# A nanobody against a Methylobacterium PhoU domain-containing protein

The starting nanobody covered a helical surface of its target, a PhoU domain-containing protein from an unclassified Methylobacterium. That surface ran from a largely nonpolar patch of valine, isoleucine and glycine to a row of aspartates. All structures and binding outcomes here were computed by a predictive model, and none was measured.

Target sequence: MRDLSPEDAQAVDRLAFHLLREAYCDLAGVMMRANAEAARTVLGTIEQRLTDTLGRFHSETAEGAASTAIVIAVGDRIGDVMDEAQNRTGAGASALRRAADPRS

Starting nanobody: EVQLVESGGGLVQPGGSLRLSCVGSGRVESLSSMGWYRQAPGQEPEFLARIFRNGLPIYADSVKGRFTISRDLAKSTVYLQMDYLKPEDTAVYYCNARLSGSEYEAWGQGTQVTVSS

Co-folded model of the target and the binder:
């Protein structure tokens, strides 16, 4: 049994987040193709729940600029996934560009 | 390709109030969050407040209860209502907006707020 180094633990978290983001966006895409209006309602509800949870976490966390910076960064990352899933910023085009341009 | 313009700054007495506005133009549909920072001469920029697309506001501890951030999504405008102003609130106030899915942030030119007798 072997504990991961801090660097390796960070890599695990980054990869896990990336894979879950991809899975979530794929599911959202399937829902959008089936019924866009219903899908946007569901995805919007999920976004609201996540950001409400983040707001409560911020309110319950000890004071500090670092804590606030973490909450903002988390909110930004979650917001990016939600925007991508709802195709508000061309998320589908973004995924396609990634596949078409592996080195750039 | 997003431009931000702040307005509403000026001179106000201690205990007074000001409402800052920040109007975005250009590709504003890509903005995921908008916020306010300030910088006094010789000091590091200070985060004040940020509001996400769904309306969730986040405040720095130093301004909770005195400052209120809000936005008008239809006009791509964010506001900072500042109440109970103190001389230490004197600074240049900057609007900031983040593009969704990127590290790019747009900054305004700043608006001066001076709190003095």
């Amino acid at each position: 049994m072997r504990d991961l180094s801090p660097e390796d633990a960070q890599a695990v978290d980054r990869l896990a987040f990336h894979l879950l983001r991809e899975a979530y966006c794929d599911l959202a895409g399937v829902m959008m193709r089936a019924n866009a209006e219903a899908a946007r309602t569901v995805l919007g509800t999920i976004e609201q729940r996540l950001t409400d949870t983040l707001g409560r976490f911020h309110s319950e966390t000890a004071e500090g600029a670092a804590s606030t910076a973490i909450v903002i960064a988390v909110g930004d990352r979650i917001g990016d996934v939600m925007d991508e899933a709802q195709n508000r910023t061309g998320a589908g085009a973004s995924a396609l560009r990634r596949a078409a341009d592996p080195r750039s | 390709e997003v431009q931000l313009v702040e307005s509403g700054g000026g001179l106000v007495q201690p205990g007074g109030s000001l409402r800052l506005s920040c109007v975005g133009s250009g590709r504003v549909e890509s903005l995921s969050s908008m916020g306010w920072y300030r910088q006094a001469p010789g000091q590091e920029p200070e985060f004040l407040a940020r509001i996400f697309r769904n309306g969730l506001p986040i405040y720095a501890d130093s301004v909770k209860g005195r400052f209120t951030i809000s936005r008008d999504l239809a006009k791509s405008t964010v506001y900072l209502q500042m109440d109970y102003l103190k001389p230490e609130d004197t600074a240049v106030y900057y609007c900031n907006a983040r593009l969704s899915g990127s590290e790019y942030e747009a900054w305004g030119q700043g608006t001066q707020v001076t709190v003095s007798s």

Numbering is sequential along each chain rather than following an antibody scheme. Binder CDR2 lay over the nonpolar patch around target Ile72, while CDR3 met target Asp76, Asp80 and Asp83. Every substitution was made in the binder, and each design was built on and compared with the incumbent, the best design up to that point.

## Design 1: p.Arg53Lys and p.Asn54Tyr

In CDR2, Arg53 formed a salt bridge with target Asp83 but also lay against the like-charged target Arg88. Asn54 hydrogen-bonded to target Thr51. The predicted call was enhanced binding, and the pair entered the incumbent.

Lys53 kept the salt bridge without the Arg88 contact. Tyr54 packed against target Thr51, Gly75, Gly79 and Met82 and hydrogen-bonded to the Gly75 backbone. Glycines leave room on a helix for a ring to lie flat, so better packing, less repulsion or both may have helped.

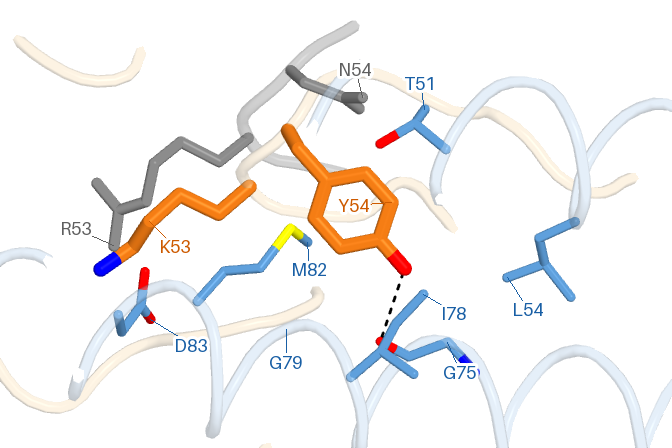
Binder p.Asn54Tyr and p.Arg53Lys near target Thr51, Gly75, Met82 and Asp83, with old side chains gray, new ones orange and target residues blue. Each close-up shows one of several predicted models, with close polar atoms joined by dashes; the text counts only contacts that most of the models share.

## Design 2: p.Arg98Phe and p.Ser100Asp

In CDR3, Arg98 formed salt bridges with target Asp76 and Asp80, and Ser100 hydrogen-bonded to Asp80. Upon these substitutions, the complex was predicted to form far less readily.

The binder adopted a different pose, with Phe98 against target Ala65, Thr68, Ala69 and Ile72, and Asp100 without a lasting contact. Removing a positive charge and adding a negative one probably suited the aspartate row poorly.

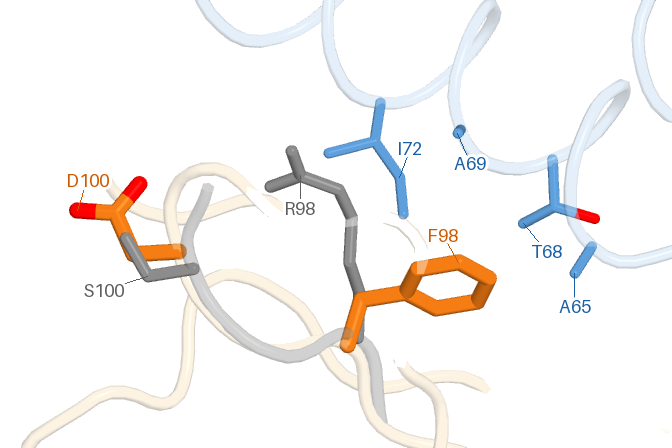
Binder p.Arg98Phe and p.Ser100Asp with target Ala65, Thr68, Ala69 and Ile72, the old binder overlaid on the new pose.

## Design 3: p.Ser33Leu, p.Phe52Tyr, p.Tyr54Lys and p.Gly101Tyr

Ser33 in CDR1 hydrogen-bonded to target Asp76, and Phe52 rested on target Ile72, Gly75 and Asp76. Tyr54 lay over target Gly75 and Gly79, while the Gly101 backbone bonded to target Asp80. Were the binder to take on all four, the predicted result would be a large loss of binding.

No reliable pose emerged. Bulk at two small positions or loss of the Tyr54 ring could have contributed, but the effects could not be separated.

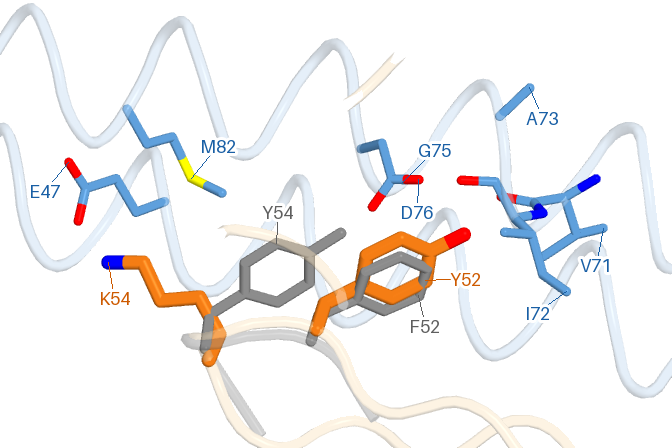
Binder p.Tyr54Lys and p.Phe52Tyr overlaid on the earlier pose, near target Ile72, Gly75, Asp76 and Met82.

## Design 4: p.Arg50Asp, p.Phe52Leu, p.Ile58Gly and p.Tyr59Lys

In CDR2, Arg50, Phe52 and Ile58 all touched target Ile72, with Ile58 also reaching target His58 and Val71. Tyr59 only grazed that histidine. Predicted affinity fell far below the incumbent's.

The model could not place this variant with confidence. Three side chains around target Ile72 had shrunk together, plausibly stripping the patch of its cover.

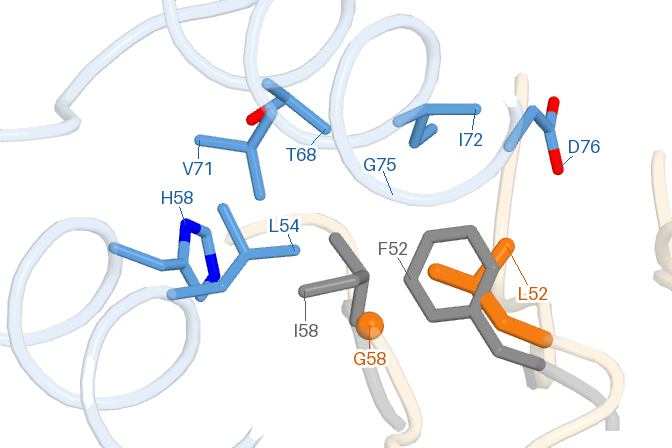
Binder p.Phe52Leu and p.Ile58Gly overlaid on the earlier pose, near target His58, Val71 and Ile72.

## Design 5: p.Phe52Trp

Phe52 lay across target Ile72, Gly75 and Asp76. The predicted call on this substitution was reduced binding.

Trp52 kept those contacts and added hydrogen bonds to target Asp76 and the Gly75 backbone. However, the pose shifted, and binder Tyr54 left target Thr51 and Gly75 for Glu47 and Gln86. In this background, the new bonds apparently did not repay the rearrangement.

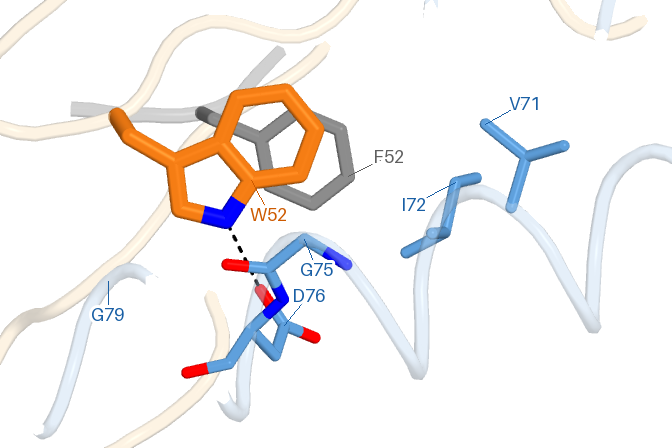
Binder p.Phe52Trp beside target Ile72, Gly75 and Asp76.

## Design 6: p.Lys53Arg and p.Tyr54Ile

Lys53 paired with target Asp83, and Tyr54 spanned target Thr51, Gly75, Gly79 and Met82. With both replaced, the modelled complex formed far less readily.

There was no dependable pose. Arginine had been accommodated at position 53 in the starting design, which cast suspicion on the branched isoleucine, although it was not tested alone.

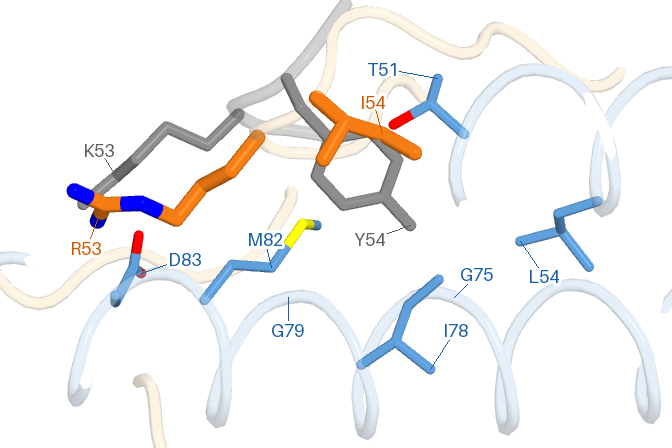
Binder p.Tyr54Ile and p.Lys53Arg overlaid on the earlier pose, near target Thr51, Gly75, Met82 and Asp83.

## Design 7: p.Lys53His, p.Tyr54Met, p.Tyr59Gln and p.Gly101Arg

Lys53 and Tyr54 held target Asp83 and the surface around Gly75, respectively. Tyr59 brushed target His58, and the Gly101 backbone bonded to target Asp80. Taking on this set was expected to cost the binder much of its binding.

Its position on the target remained uncertain. Mostly neutral histidine is a weak salt-bridge partner and methionine lacks tyrosine's hydroxyl, but any of the four could have been responsible.

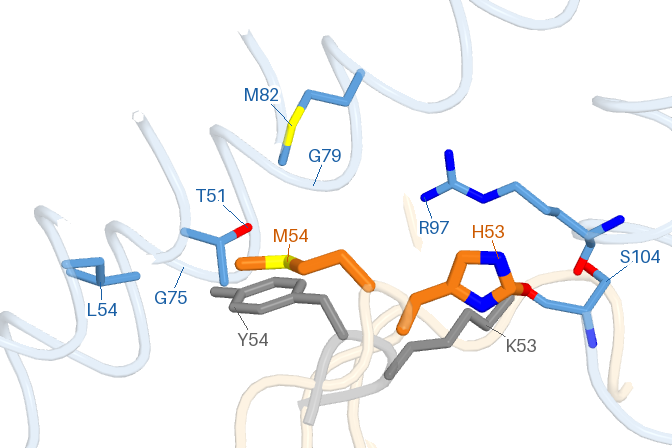
Binder p.Tyr54Met and p.Lys53His with target Thr51, Gly75, Gly79 and Met82.

## Design 8: p.Phe52Tyr and p.Tyr54Phe

Phe52 covered target Ile72, Gly75 and Asp76, while Tyr54 hydrogen-bonded to the target Gly75 backbone. With the hydroxyl moved between rings, computed affinity decreased relative to the incumbent.

Tyr52 made hydrogen bonds to target Ile72 and Asp76, but binder Ser33 lost its own bond to Asp76. Phe54 still packed on target Thr51, Gly79 and Met82 without holding Gly75. The new bonds seemed a poor exchange for the old.

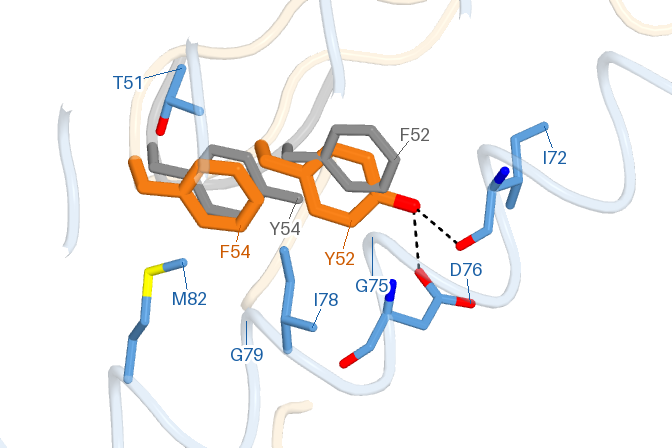
Binder p.Tyr54Phe and p.Phe52Tyr near target Thr51, Ile72, Gly75 and Asp76.

## Design 9: p.Leu56Lys

Leu56 in CDR2 sat against target Leu54 and Gly55. The prediction called for reduced binding.

Lys56 packed against target Asp52 and bonded to it through backbone, without a salt bridge. The pose shifted, and binder Tyr54 lost its hold on target Gly75. The lysine had probably given up nonpolar packing with no charge pair in return.

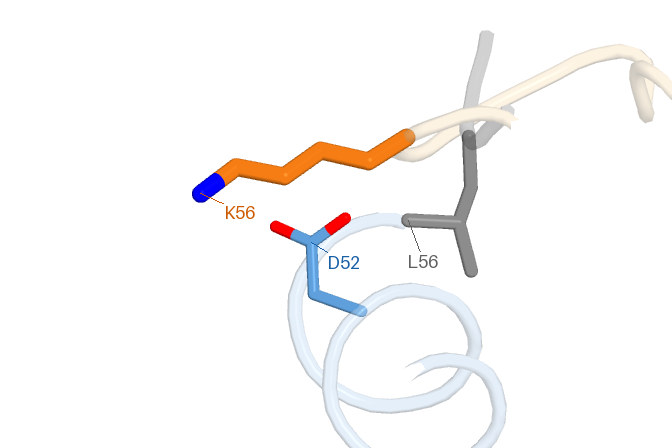
Binder p.Leu56Lys beside target Asp52, the old binder overlaid on the new pose.

## Design 10: p.Tyr54Gly

Tyr54 supplied a hydrogen bond and broad packing from target Thr51 to Met82. Upon this substitution, the complex was predicted to form far less readily.

Gly54 made only marginal contact with target Thr51. This single change suggested that the tyrosine side chain carried a substantial part of the interface.

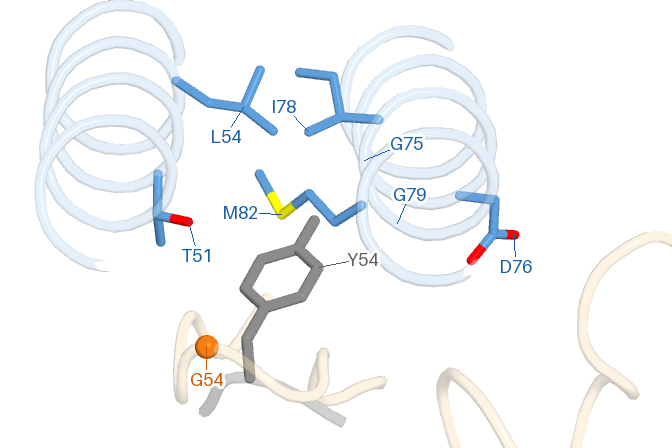
Binder p.Tyr54Gly near target Thr51, Gly75, Gly79 and Met82.

## Design 11: p.Tyr54Asp

The incumbent's Tyr54 still lay over target Thr51, Gly75, Gly79 and Met82. Were the binder to take aspartate here, a loss of binding would be expected.

In a shifted pose, Asp54 touched target Gly79 and Met82 but approached the like-charged target Glu47. The retained packing may explain why it fared less badly than glycine, while its charge and smaller size probably left it behind tyrosine.

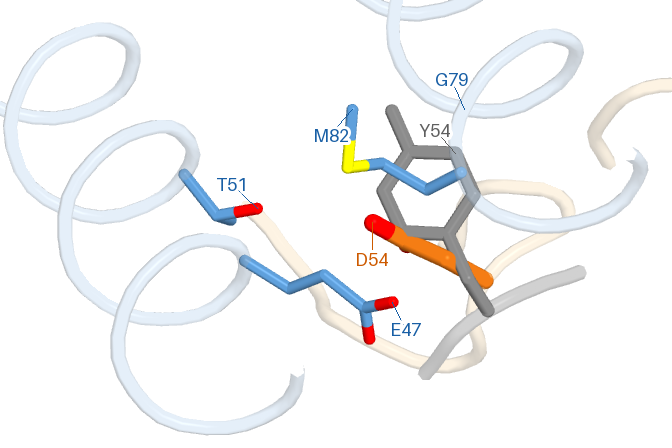
Binder p.Tyr54Asp near target Glu47, Gly79 and Met82, the old binder overlaid on the new pose.

## Design 12: p.Ser32Ala, p.Phe52Trp, p.Leu99Phe and p.Ser100Arg

Ser32 in CDR1 and Leu99 in CDR3 had no persistent target contacts. Phe52 lay on target Ile72, Gly75 and Asp76, and Ser100 bonded to target Asp80. Predicted affinity increased relative to the incumbent, and all four were carried forward.

Arg100 formed salt bridges with target Asp80 and Asp83, Ala32 packed on target Asp76, and Phe99 made no steady contact. Trp52 again bonded to target Gly75 and Asp76, and in the shifted pose binder Tyr54 left Thr51 and Gly75 for target Glu47 and Asp83. Tryptophan alone had been unfavorable, so its companions apparently mattered. The added positive charge was a plausible contributor, but was never isolated.

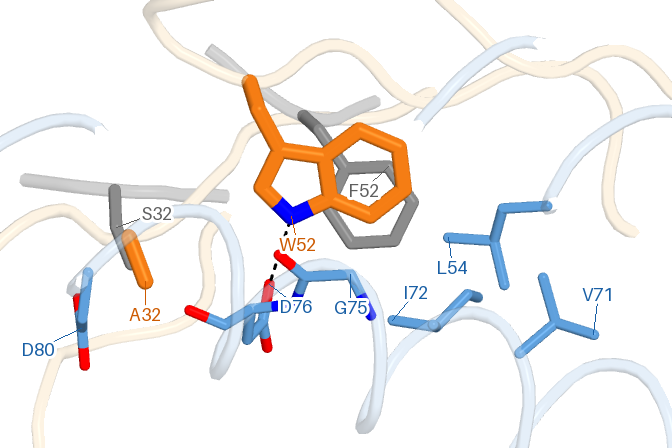
Binder p.Phe52Trp and p.Ser32Ala near target Ile72, Gly75, Asp76 and Asp80.

## Design 13: p.Arg50Glu

Arg50 packed against target Ile72 and had no salt bridge to the target. The predicted call was sharply reduced binding.

No trustworthy pose was found. One packing contact hardly explained so large an effect, though reversing a charge opposite an acidic surface may have contributed.

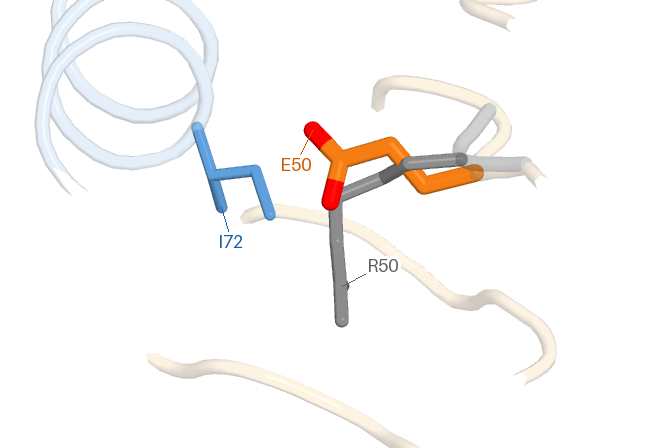
Binder p.Arg50Glu overlaid on the earlier pose, beside target Ile72.

## Design 14: p.Ser33Asp, p.Leu56Pro, p.Arg98Ile and p.Arg100Leu

Ser33 and Arg98 engaged target Asp76, and Arg100 paired with target Asp80 and Asp83. Leu56 now touched target Gln48 and Asp52, with a backbone bond to Thr51. After these substitutions, the modelled complex formed far less readily.

The binder had no well-defined placement. Losing two arginines and adding an acid beside target Asp76 probably disrupted charge matching, and proline may also have strained CDR2.

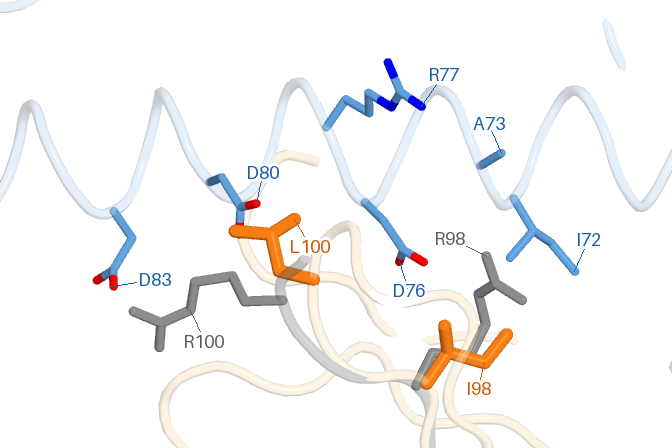
Binder p.Arg100Leu and p.Arg98Ile overlaid on the earlier pose, near target Asp76, Asp80 and Asp83.

## Design 15: p.Tyr104Asp

Tyr104 in CDR3 made no regular contact with the target. Taking on aspartate was predicted to leave binding about unchanged, and the incumbent stayed.

Asp104 likewise stood clear, although binder Arg98 and Arg100 lost some packing against the target aspartates. An acid seemed tolerable away from the interface.

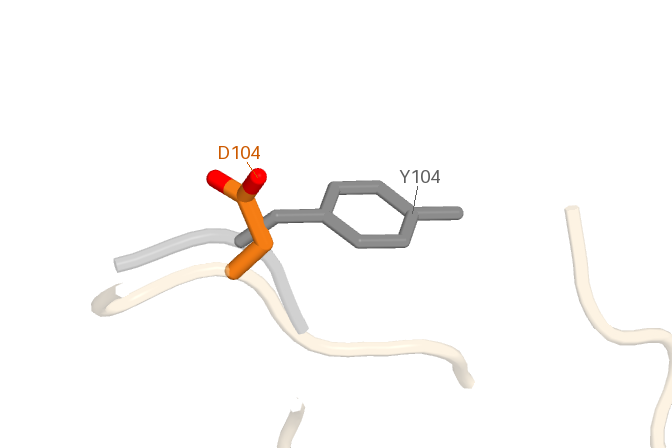
Binder p.Tyr104Asp, with no target residue near enough to be drawn.

## Design 16: p.Arg98Tyr and p.Arg100Asn

Arg98 packed on target Ile72 and paired with Asp76, while Arg100 bridged target Asp80 and Asp83. The variant's computed affinity dropped well below the incumbent's.

The model settled on no convincing pose. Both replacements could donate hydrogen bonds but neither was charged, suggesting that polarity alone did not satisfy the aspartate row.

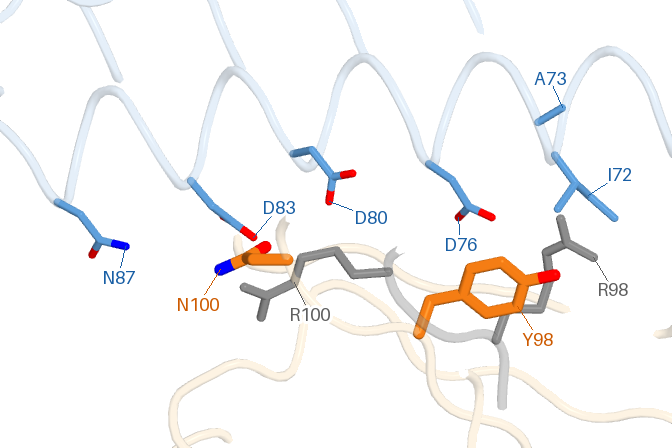
Binder p.Arg98Tyr and p.Arg100Asn with target Ile72, Asp76, Asp80 and Asp83.

## Design 17: p.Ala32Leu, p.Arg50Gly, p.Leu56Phe and p.Tyr59Phe

Ala32 touched target Asp76, Arg50 touched target Ile72, Leu56 lay against target Gln48 and Asp52, and Tyr59 skimmed target His58. The predicted call was greatly reduced binding.

The pose was again unresolved. Removal of Arg50 was a suspect, as every design replacing it had fared badly, but crowding at positions 32 or 56 was also possible.

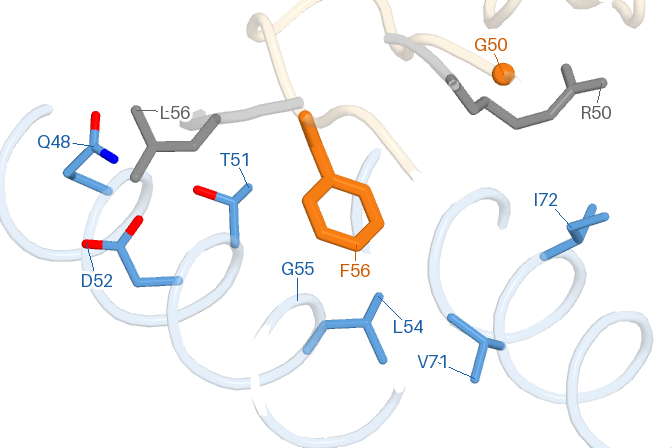
Binder p.Leu56Phe and p.Arg50Gly with target Gln48, Asp52 and Ile72.

## Design 18: p.Ile58Leu

In the incumbent's pose, Ile58 packed only on target Gly55. Upon this substitution, the complex was predicted to form more readily, and the change was kept.

Leu58 reached target His58 and Val71, which isoleucine had touched in the starting pose. Binder Tyr54 lost its hydrogen bond to target Asp83, and Arg98 lost packing on target Asp76. Branching farther from the backbone probably fitted the shifted interface better.

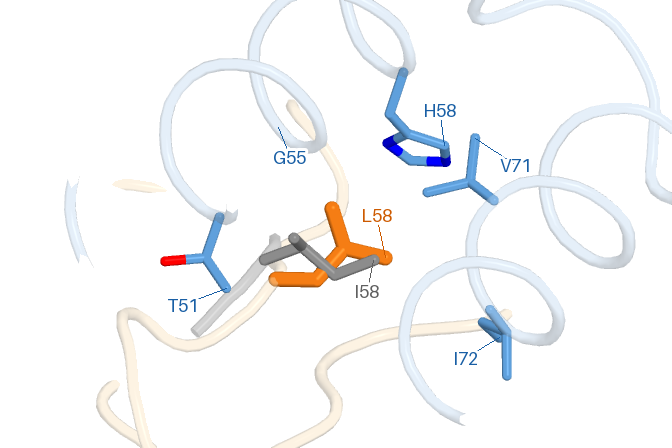
Binder p.Ile58Leu near target Gly55, His58 and Val71.

## The resulting design

Design 18 was the best overall, carrying p.Ser32Ala, p.Phe52Trp, p.Arg53Lys, p.Asn54Tyr, p.Ile58Leu, p.Leu99Phe and p.Ser100Arg. Its predicted binding was far better than the starting design's, although confidence in the interface was only moderate.

Final nanobody: EVQLVESGGGLVQPGGSLRLSCVGSGRVESLASMGWYRQAPGQEPEFLARIWKYGLPLYADSVKGRFTISRDLAKSTVYLQMDYLKPEDTAVYYCNARFRGSEYEAWGQGTQVTVSS

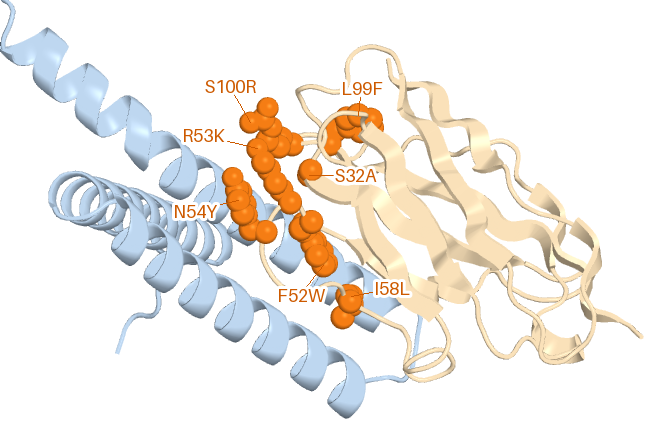
The whole final complex, with the target pale blue, the binder pale orange and side chains that differ from the start as orange spheres.

## What the target asked of a binder

The predictions favored positive charge opposite the target's aspartates. Binder Arg98 paired with target Asp76 and Lys53 with target Asp83, while Arg100 lay against target Asp80, though its salt bridges were not evident in the final model. The small Ala32 and Ser33 also fitted against target Asp76.

The rest of the surface favored close packing by CDR2. Binder Arg50 and framework Phe47 covered target Ile72, leucine at 58 reached target His58 and Val71, and leucine at 56 outperformed lysine. Position 52 suited an aromatic ring over target Gly75, with tryptophan favored only alongside other substitutions. Tyrosine was the preferred residue at 54, ending against target Glu47, Met82, Asp83 and Gln86.

The predictions argued against acids at binder positions 50 and 54, removal of the Tyr54 side chain, and sets of substitutions that stripped the CDR3 arginines. They also gave little reason to pursue extra hydrogen bonds at the expense of a neighbor's established contacts.